# Refining a minibinder against pyridoxamine 5'-phosphate oxidase

The target was a pyridoxamine 5'-phosphate oxidase from Eubacteriales, possibly a single domain of the protein. Its binding site combined a helical surface rich in hydrophobic side chains with an exposed strand edge and the adjoining loop.

Target sequence: MSVILSEEIRRALADPGTVRAVSTVGKDGDPHIAFKQSLRLRRDGNLEYDEGIETSQTNKNLVYSIWFGKTVSISLFTPDRRSYNIVGRPLRVLIAGREFRTHYTAAREERGDIDLAAVWVIEPVATCEQSFDKRRVEEEAAHPLLQHLDRLTVTGQ

Starting binder, 93 residues: SRLVQESRVKFGGYDIIIDIYYDDEEEHFTLQAEINGRPSNLRVIMAGSPDSLPDADHVEKAVRISLDPFDLSAKVRRDGDRLLIRVSDADSN

Predicted complex (target, then binder):
């Protein structure tokens, strides 16, 4: 079931400085992670990215994931150190046609003489706030006695 | 979507079905695979018009993508009004 991405996540995706990683697991069960800096939000609310390498492990793992109903994990890390996770479900892959050609042309305009092997479309199905500063404040409020003992010092230091 | 061609192939203990549809609203071909009764749920989107078969090279790429998790590959060529799909083991060299 799709989710609507929050305004914070949409802003992170719109920021060209955001680092974008896609984590997948394939047939061997080993986790794989790769940076996919073309990851972007579609008008239909799904995510998409440009796959430049036909034999990439990410590509192979996405195909495996669809066959066996697995999700993938997307991590966003912004220049101002905000962090979000998006759990995604691969939906379809574009290898030719009008929509593919639009992306092919845009990629060549932006990056020059490059090849585009495919465009992957991924449905967002869950999100998680992962920014350390926010998570640390929440942890200290919810579990005050789990702090490191040095931080619980009562003397005036 | 309407079925354009269904290919049934037996290879290496696999029963493989490759279905090609044309989506009149989106104006493109889609390819879906099934192996031993399990559908891939993957839709591979390819160029085309309703008056012709999709490009054999595009279909070959789509089948190879779909079959990759099973260490299978394919060759596709046009044979008159149909596409002939031959499945093989993936080349390990």
């Amino acid at each position: 079931m799709s989710v609507i991405l929050s305004e914070e996540i949409r802003r992170a995706l719109a920021d060209p400085g955001t680092v974008r990683a896609v984590s997948t697991v394939g047939k061997d069960g080993d986790p794989h992670i790769a940076f996919k800096q073309s990851l972007r939000l579609r008008r239909d609310g799904n995510l998409e990215y440009d796959e430049g390498i036909e034999t990439s492990q990410t590509n192979k793992n996405l195909v495996y994931s669809i066959w066996f109903g697995k999700t993938v994990s997307i991590s966003l890390f912004t220049p101002d150190r905000r962090s979000y996770n998006i759990v995604g479900r691969p939906l379809r892959v574009l290898i030719a046609g009008r929509e593919f050609r639009t992306h092919y042309t845009a990629a060549r305009e932006e990056r020059g003489d490059i090849d585009l092997a495919a465009v992957w479309v991924i449905e967002p199905v869950a999100t998680c706030e992962q920014s350390f500063d926010k998570r640390r404040v929440e942890e200290e409020a919810a579990h005050p006695l789990l702090q490191h003992l040095d931080r619980l010092t009562v003397t005036g230091q | 979507s309407r079925l354009v061609q269904e290919s049934r192939v037996k290879f290496g203990g696999y029963d493989i079905i490759i279905d090609i549809y044309y989506d009149d609203e989106e104006e493109h071909f889609t390819l879906q695979a099934e192996i031993n009764g399990r559908p891939s749920n993957l839709r591979v989107i390819m160029a085309g018009s309703p008056d012709s078969l999709p490009d054999a090279d595009h279909v070959e790429k789509a089948v190879r993508i779909s079959l990759d998790p099973f260490d299978l590959s394919a060759k596709v060529r046009r044979d008159g009004d149909r596409l002939l799909i031959r499945v093989s083991d993936a080349d390990s060299n």

At the outset, binder A33, I35, R38, S40, P69 and F70 surrounded target W67, while the binder's fourth strand paired with the target backbone between V93 and A96. All structures and effects on binding described here came from computational prediction, not laboratory measurement. Each design was made from, and compared with, the best one so far, called the reference.

## 1. N41→L

Binder N41, in a loop, only grazed target I66 and L91. The predicted binding call for N41→L was a loss. Leucine remained just as peripheral, so the extra hydrophobic surface apparently found nowhere to bury itself. N41 was retained.

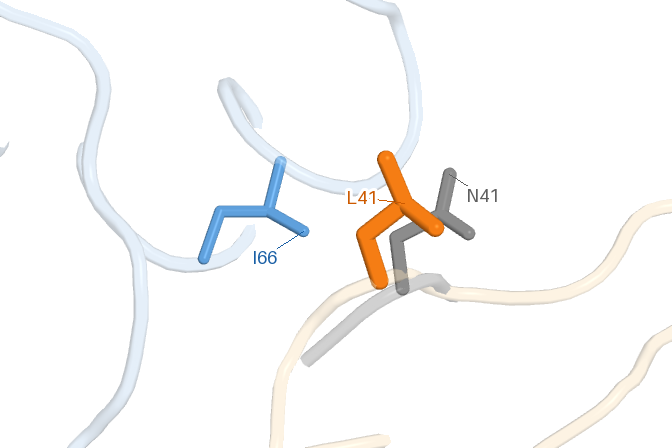
Binder N41→L beside target I66, with the old side chain in gray, the new one in orange and the target residue in blue. Here and below, any dashes link polar atoms that lie close in one sampled model; only those that persist from model to model count as bonds in the text.

## 2. S66→G

Binder S66, in the first helix, hydrogen-bonded through its backbone to target W67. Computed against the reference, S66→G was negative for binding and was discarded. The bond survived, but binder L42 lost contact with target R92, and binder I45 lost its backbone hydrogen bond to target A96. Glycine's flexibility may have loosened the helix and its surroundings.

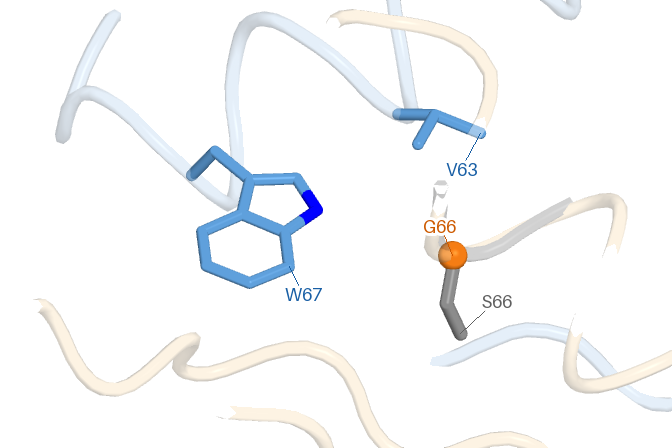
Binder S66→G with target V63 and W67.

## 3. E34→V + S66→E

Binder E34, on the third strand, brushed target W67, to which the S66 backbone was bonded. The pair was predicted to reduce affinity and was dropped. V34 made no lasting target contact, and E66 added a hydrogen bond to target W67, but binder I45 lost its bond to target A96. Neither substitution could be blamed alone, although an added hydrogen bond was evidently no guarantee of improvement.

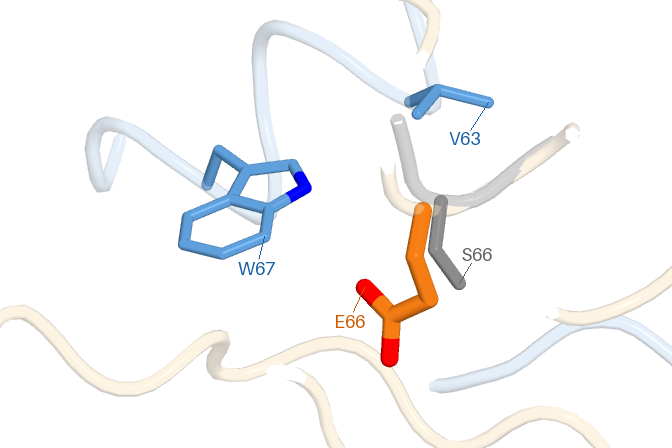
Binder S66→E with target V63 and W67.

## 4. S40→G + H58→D

Binder loop residue S40 rested against target W67, and H58, in the first helix, against target A96. The modelled result was a gain in binding, and this design became the reference. Both new residues made only faint target contacts, while binder L42 reached target V63. Glycine may have let the loop settle more comfortably, but this comparison could not separate the two substitutions.

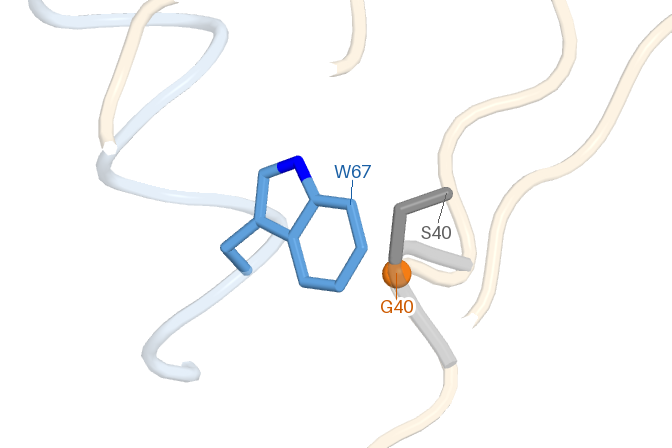
Binder S40→G with target W67.

## 5. A33→W + L42→W

Binder A33, on the third strand, touched target W67, and loop residue L42 lay among target V63, I66, R92 and W120. Relative to the reference, the computed outcome was strongly negative for binding, and the pair was rejected.

W33 still met target W67, whereas W42 contacted only target I66 and V93. Some contacts appeared elsewhere, but binder R38 lost its hold on target W67, and binder R43 its backbone bond to target V93. The added bulk probably disturbed both halves of the interface.

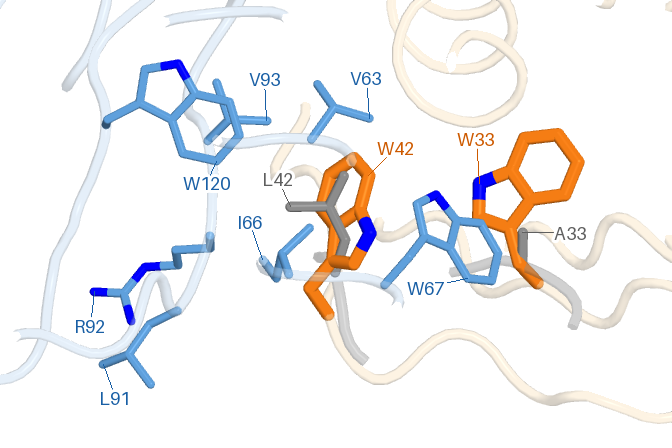
Binder A33→W + L42→W with target V63, I66, W67, L91, R92, V93 and W120.

## 6. P39→I + D71→Y

In the binder's loops, P39 skimmed target W67 and D71 formed a salt bridge with target K27. In the modelled complex, the variant was affinity-reducing, so the reference stood. I39 remained marginal, and Y71 lay against the lysine without pairing with its charge. Losing the salt bridge was a plausible cost, as was losing proline's restraint on the loop.

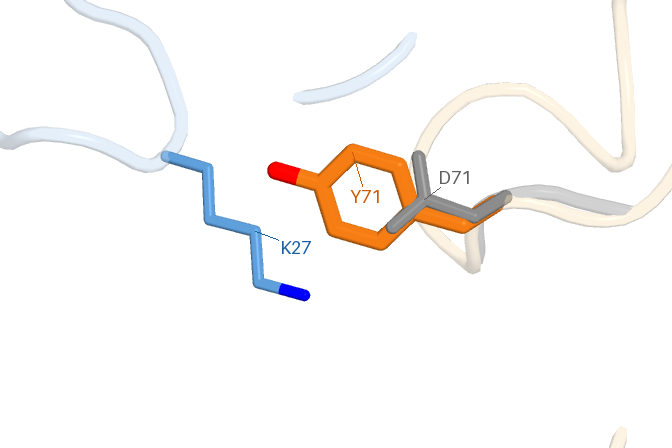
Binder D71→Y with target K27.

## 7. S66→A

Binder S66 still offered its backbone hydrogen bond to target W67. The predicted call for S66→A was a gain in binding, and alanine was carried forward. The bond persisted and binder L42 lost contact with target V63, so the contacts did not explain the gain. Alanine favors helices more than serine or glycine does, which could account for both this result and design 2.

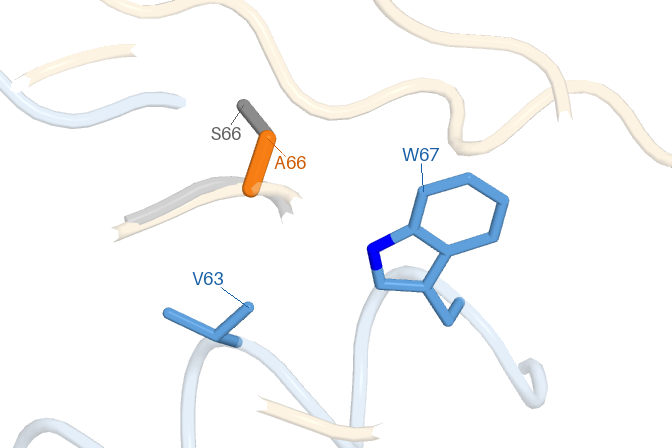
Binder S66→A with target V63 and W67.

## 8. G40→S

Binder G40 made only glancing contact with target I66 and W67. Computed against the reference, restoring serine was negative for binding, and glycine stayed. S40 again leaned on target W67, but the salt bridge from binder K61 to target E54 disappeared. Because binder D58 was unchanged, this reversal isolated a benefit of glycine, perhaps its access to backbone angles unfavorable for serine.

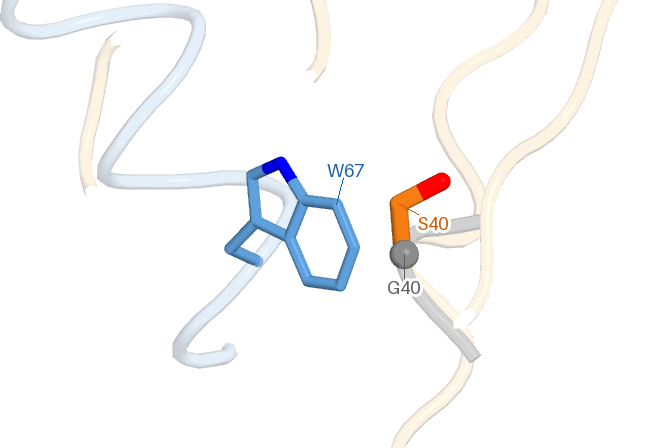
Binder G40→S with target W67.

## 9. A66→Q

Binder A66 engaged target W67 through its backbone. A66→Q was predicted to lower affinity and was not kept. Glutamine preserved that bond, and binder L42 even gained contacts with target V63, R92 and V93, leaving no obvious cause in the contacts. Taken with the glycine, serine and glutamate variants, the result suggested a preference for a residue both small and helix-forming.

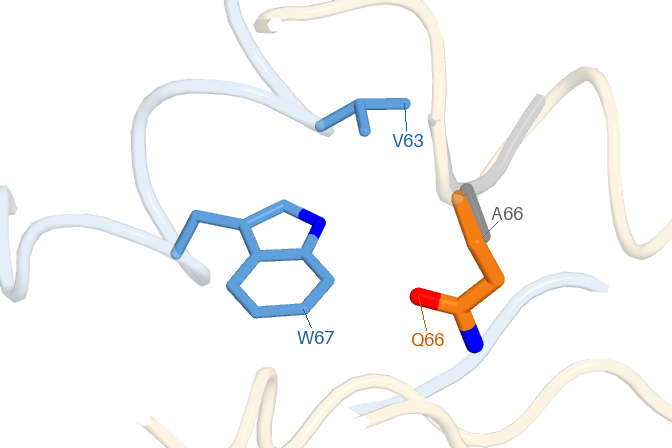
Binder A66→Q with target V63 and W67.

## 10. A33→M

Binder A33 presented just a methyl group to target W67. The binding prediction for A33→M was a large loss, so alanine remained. Methionine also touched W67, but binder E27 lost a salt bridge to target R98, and binder A47 parted from target A96. Relief of a like-charge approach between binder R43 and target R92 did not compensate. The longer side chain probably shifted the binder, as tryptophan may have done in design 5.

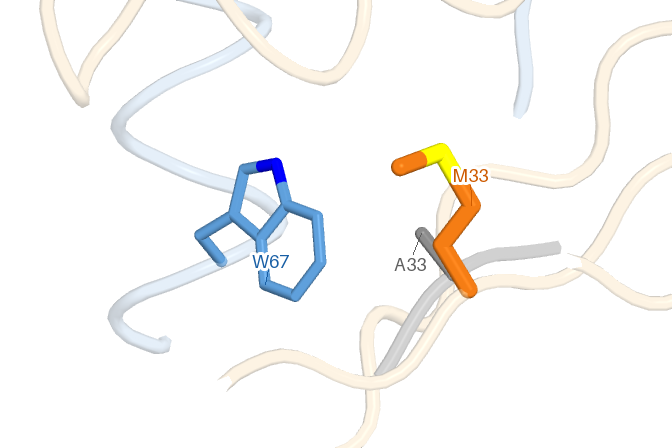
Binder A33→M with target W67.

## 11. Q32→D

Binder Q32, on the third strand, had no persistent contact with the target. The computed comparison was positive for binding, making Q32→D part of the new reference. Aspartate made no steady contact either. However, binder L42 exchanged target W120 for W67, and binder I65 met target V63. The benefit was presumably indirect, through charge or a small change in seating.

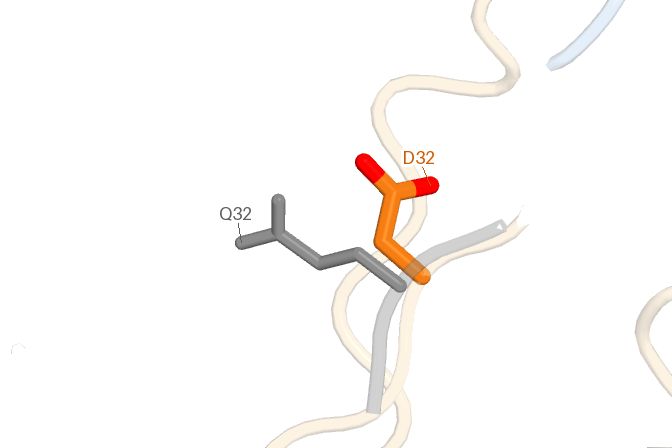
Binder Q32→D, with no target residue close enough to draw.

## 12. F11→Y

Binder F11, on the first strand, did not engage the target. F11→Y was modelled as affinity-neutral, and the reference was unchanged. Tyrosine likewise stayed out of the interface, where its added hydroxyl presumably had little influence.

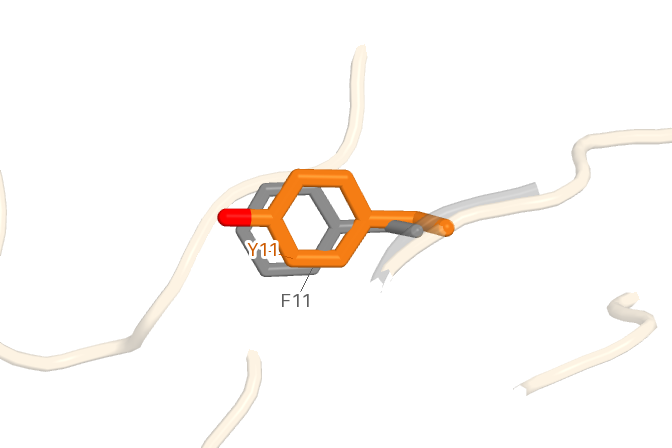
Binder F11→Y, with no target residue near enough to show.

## 13. G40→S + R43→E

Binder G40 grazed target I66 and W67, while R43, on the fourth strand, lay against target R92 and shared a backbone hydrogen bond with target V93. The predicted call was a loss of binding, and the pair was set aside. E43 kept the backbone bond but lost the R92 contact, forming no salt bridge despite its complementary charge. S40 touched target W67 as binder L42 withdrew from it. Given design 8, serine alone might have explained the loss.

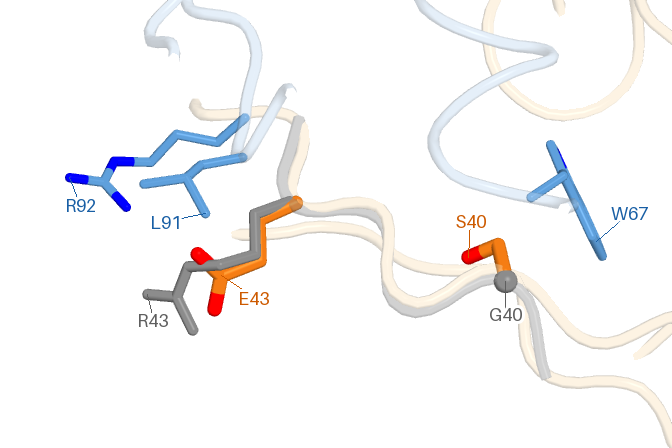
Binder G40→S + R43→E with target W67, L91 and R92.

## 14. P39→K

Binder P39 lay at the fringe of target W67. Computed against the reference, P39→K was flat for binding and was not adopted. Lysine made similarly slight contact. Proline thus seemed dispensable, which pointed toward D71→Y as the cost in design 6 without proving it.

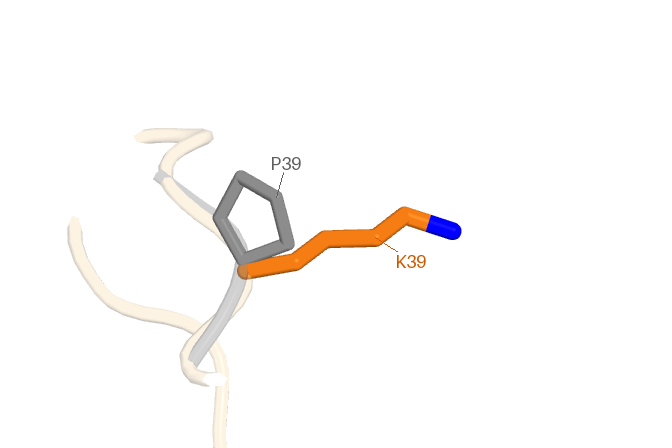
Binder P39→K, with no target residue close enough to draw.

## 15. G40→S

Binder G40, still lightly touching target I66 and W67, was replaced alone, now with D32 present. The variant was predicted to reduce affinity greatly, and glycine was retained. S40 regained target W67, while binder L42 moved from W67 to target W120 and binder I45 lost its packing against target V93. Serine may have displaced leucine from the tryptophan, a contact absent from the reference in design 8, which would fit the larger penalty here.

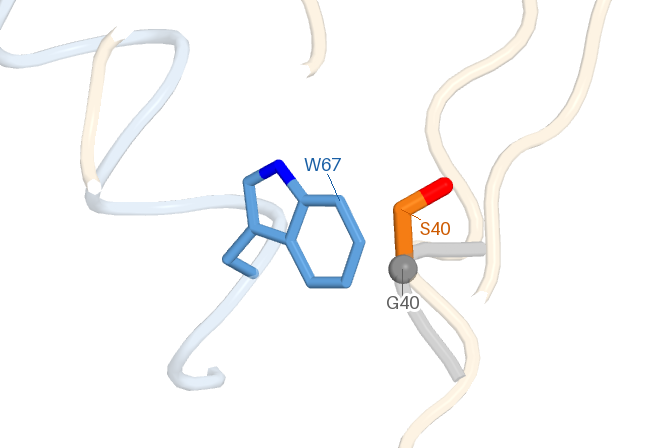
Binder G40→S beside target W67.

## The final design and what the target favors

The best overall was design 11, carrying Q32→D + S40→G + H58→D + S66→A. It was predicted to bind far better than the starting binder, with a confidently modelled interface.

Final sequence: SRLVQESRVKFGGYDIIIDIYYDDEEEHFTLDAEINGRPGNLRVIMAGSPDSLPDADDVEKAVRIALDPFDLSAKVRRDGDRLLIRVSDADSN

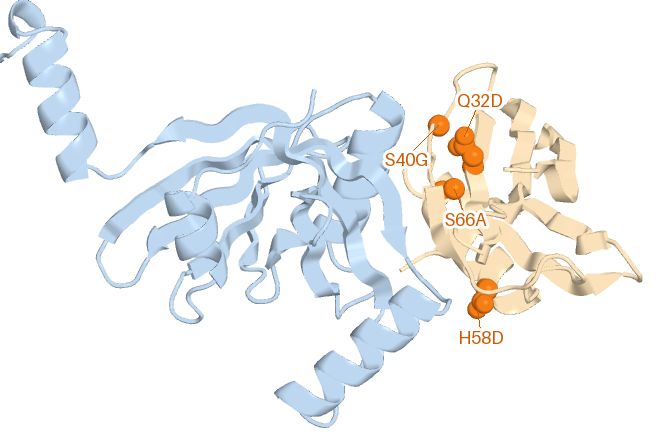
The final complex, with the target in pale blue, the binder in pale orange and side chains that differ from the start as orange spheres.

The predictions favored a binder that enclosed target W67 while pairing with the neighboring strand. Binder A33, I35, R38, L42, P69 and F70 surrounded the tryptophan, mostly with nonpolar surface. Binder R43 and I45 supplied backbone hydrogen bonds, and the hydrophobic run from V44 to A47 covered target R92 to A96. The binder's acidic D68 and D71 paired with target K60 and K27, respectively. Many of these positions were never varied, so their importance was inferred from structure alone.

The clearest predicted preferences were for small binder residues: alanine at 33, glycine at 40 and alanine at 66. Aspartate was favored at 32 despite making no steady contact, while D58 was never assessed alone. The predictions argued against bulk at 33, serine at 40, leucine at 41, and glycine or long side chains at 66. Less certainly, since the evidence came from paired substitutions, they also argued against enlarging L42 or removing the charge of D71.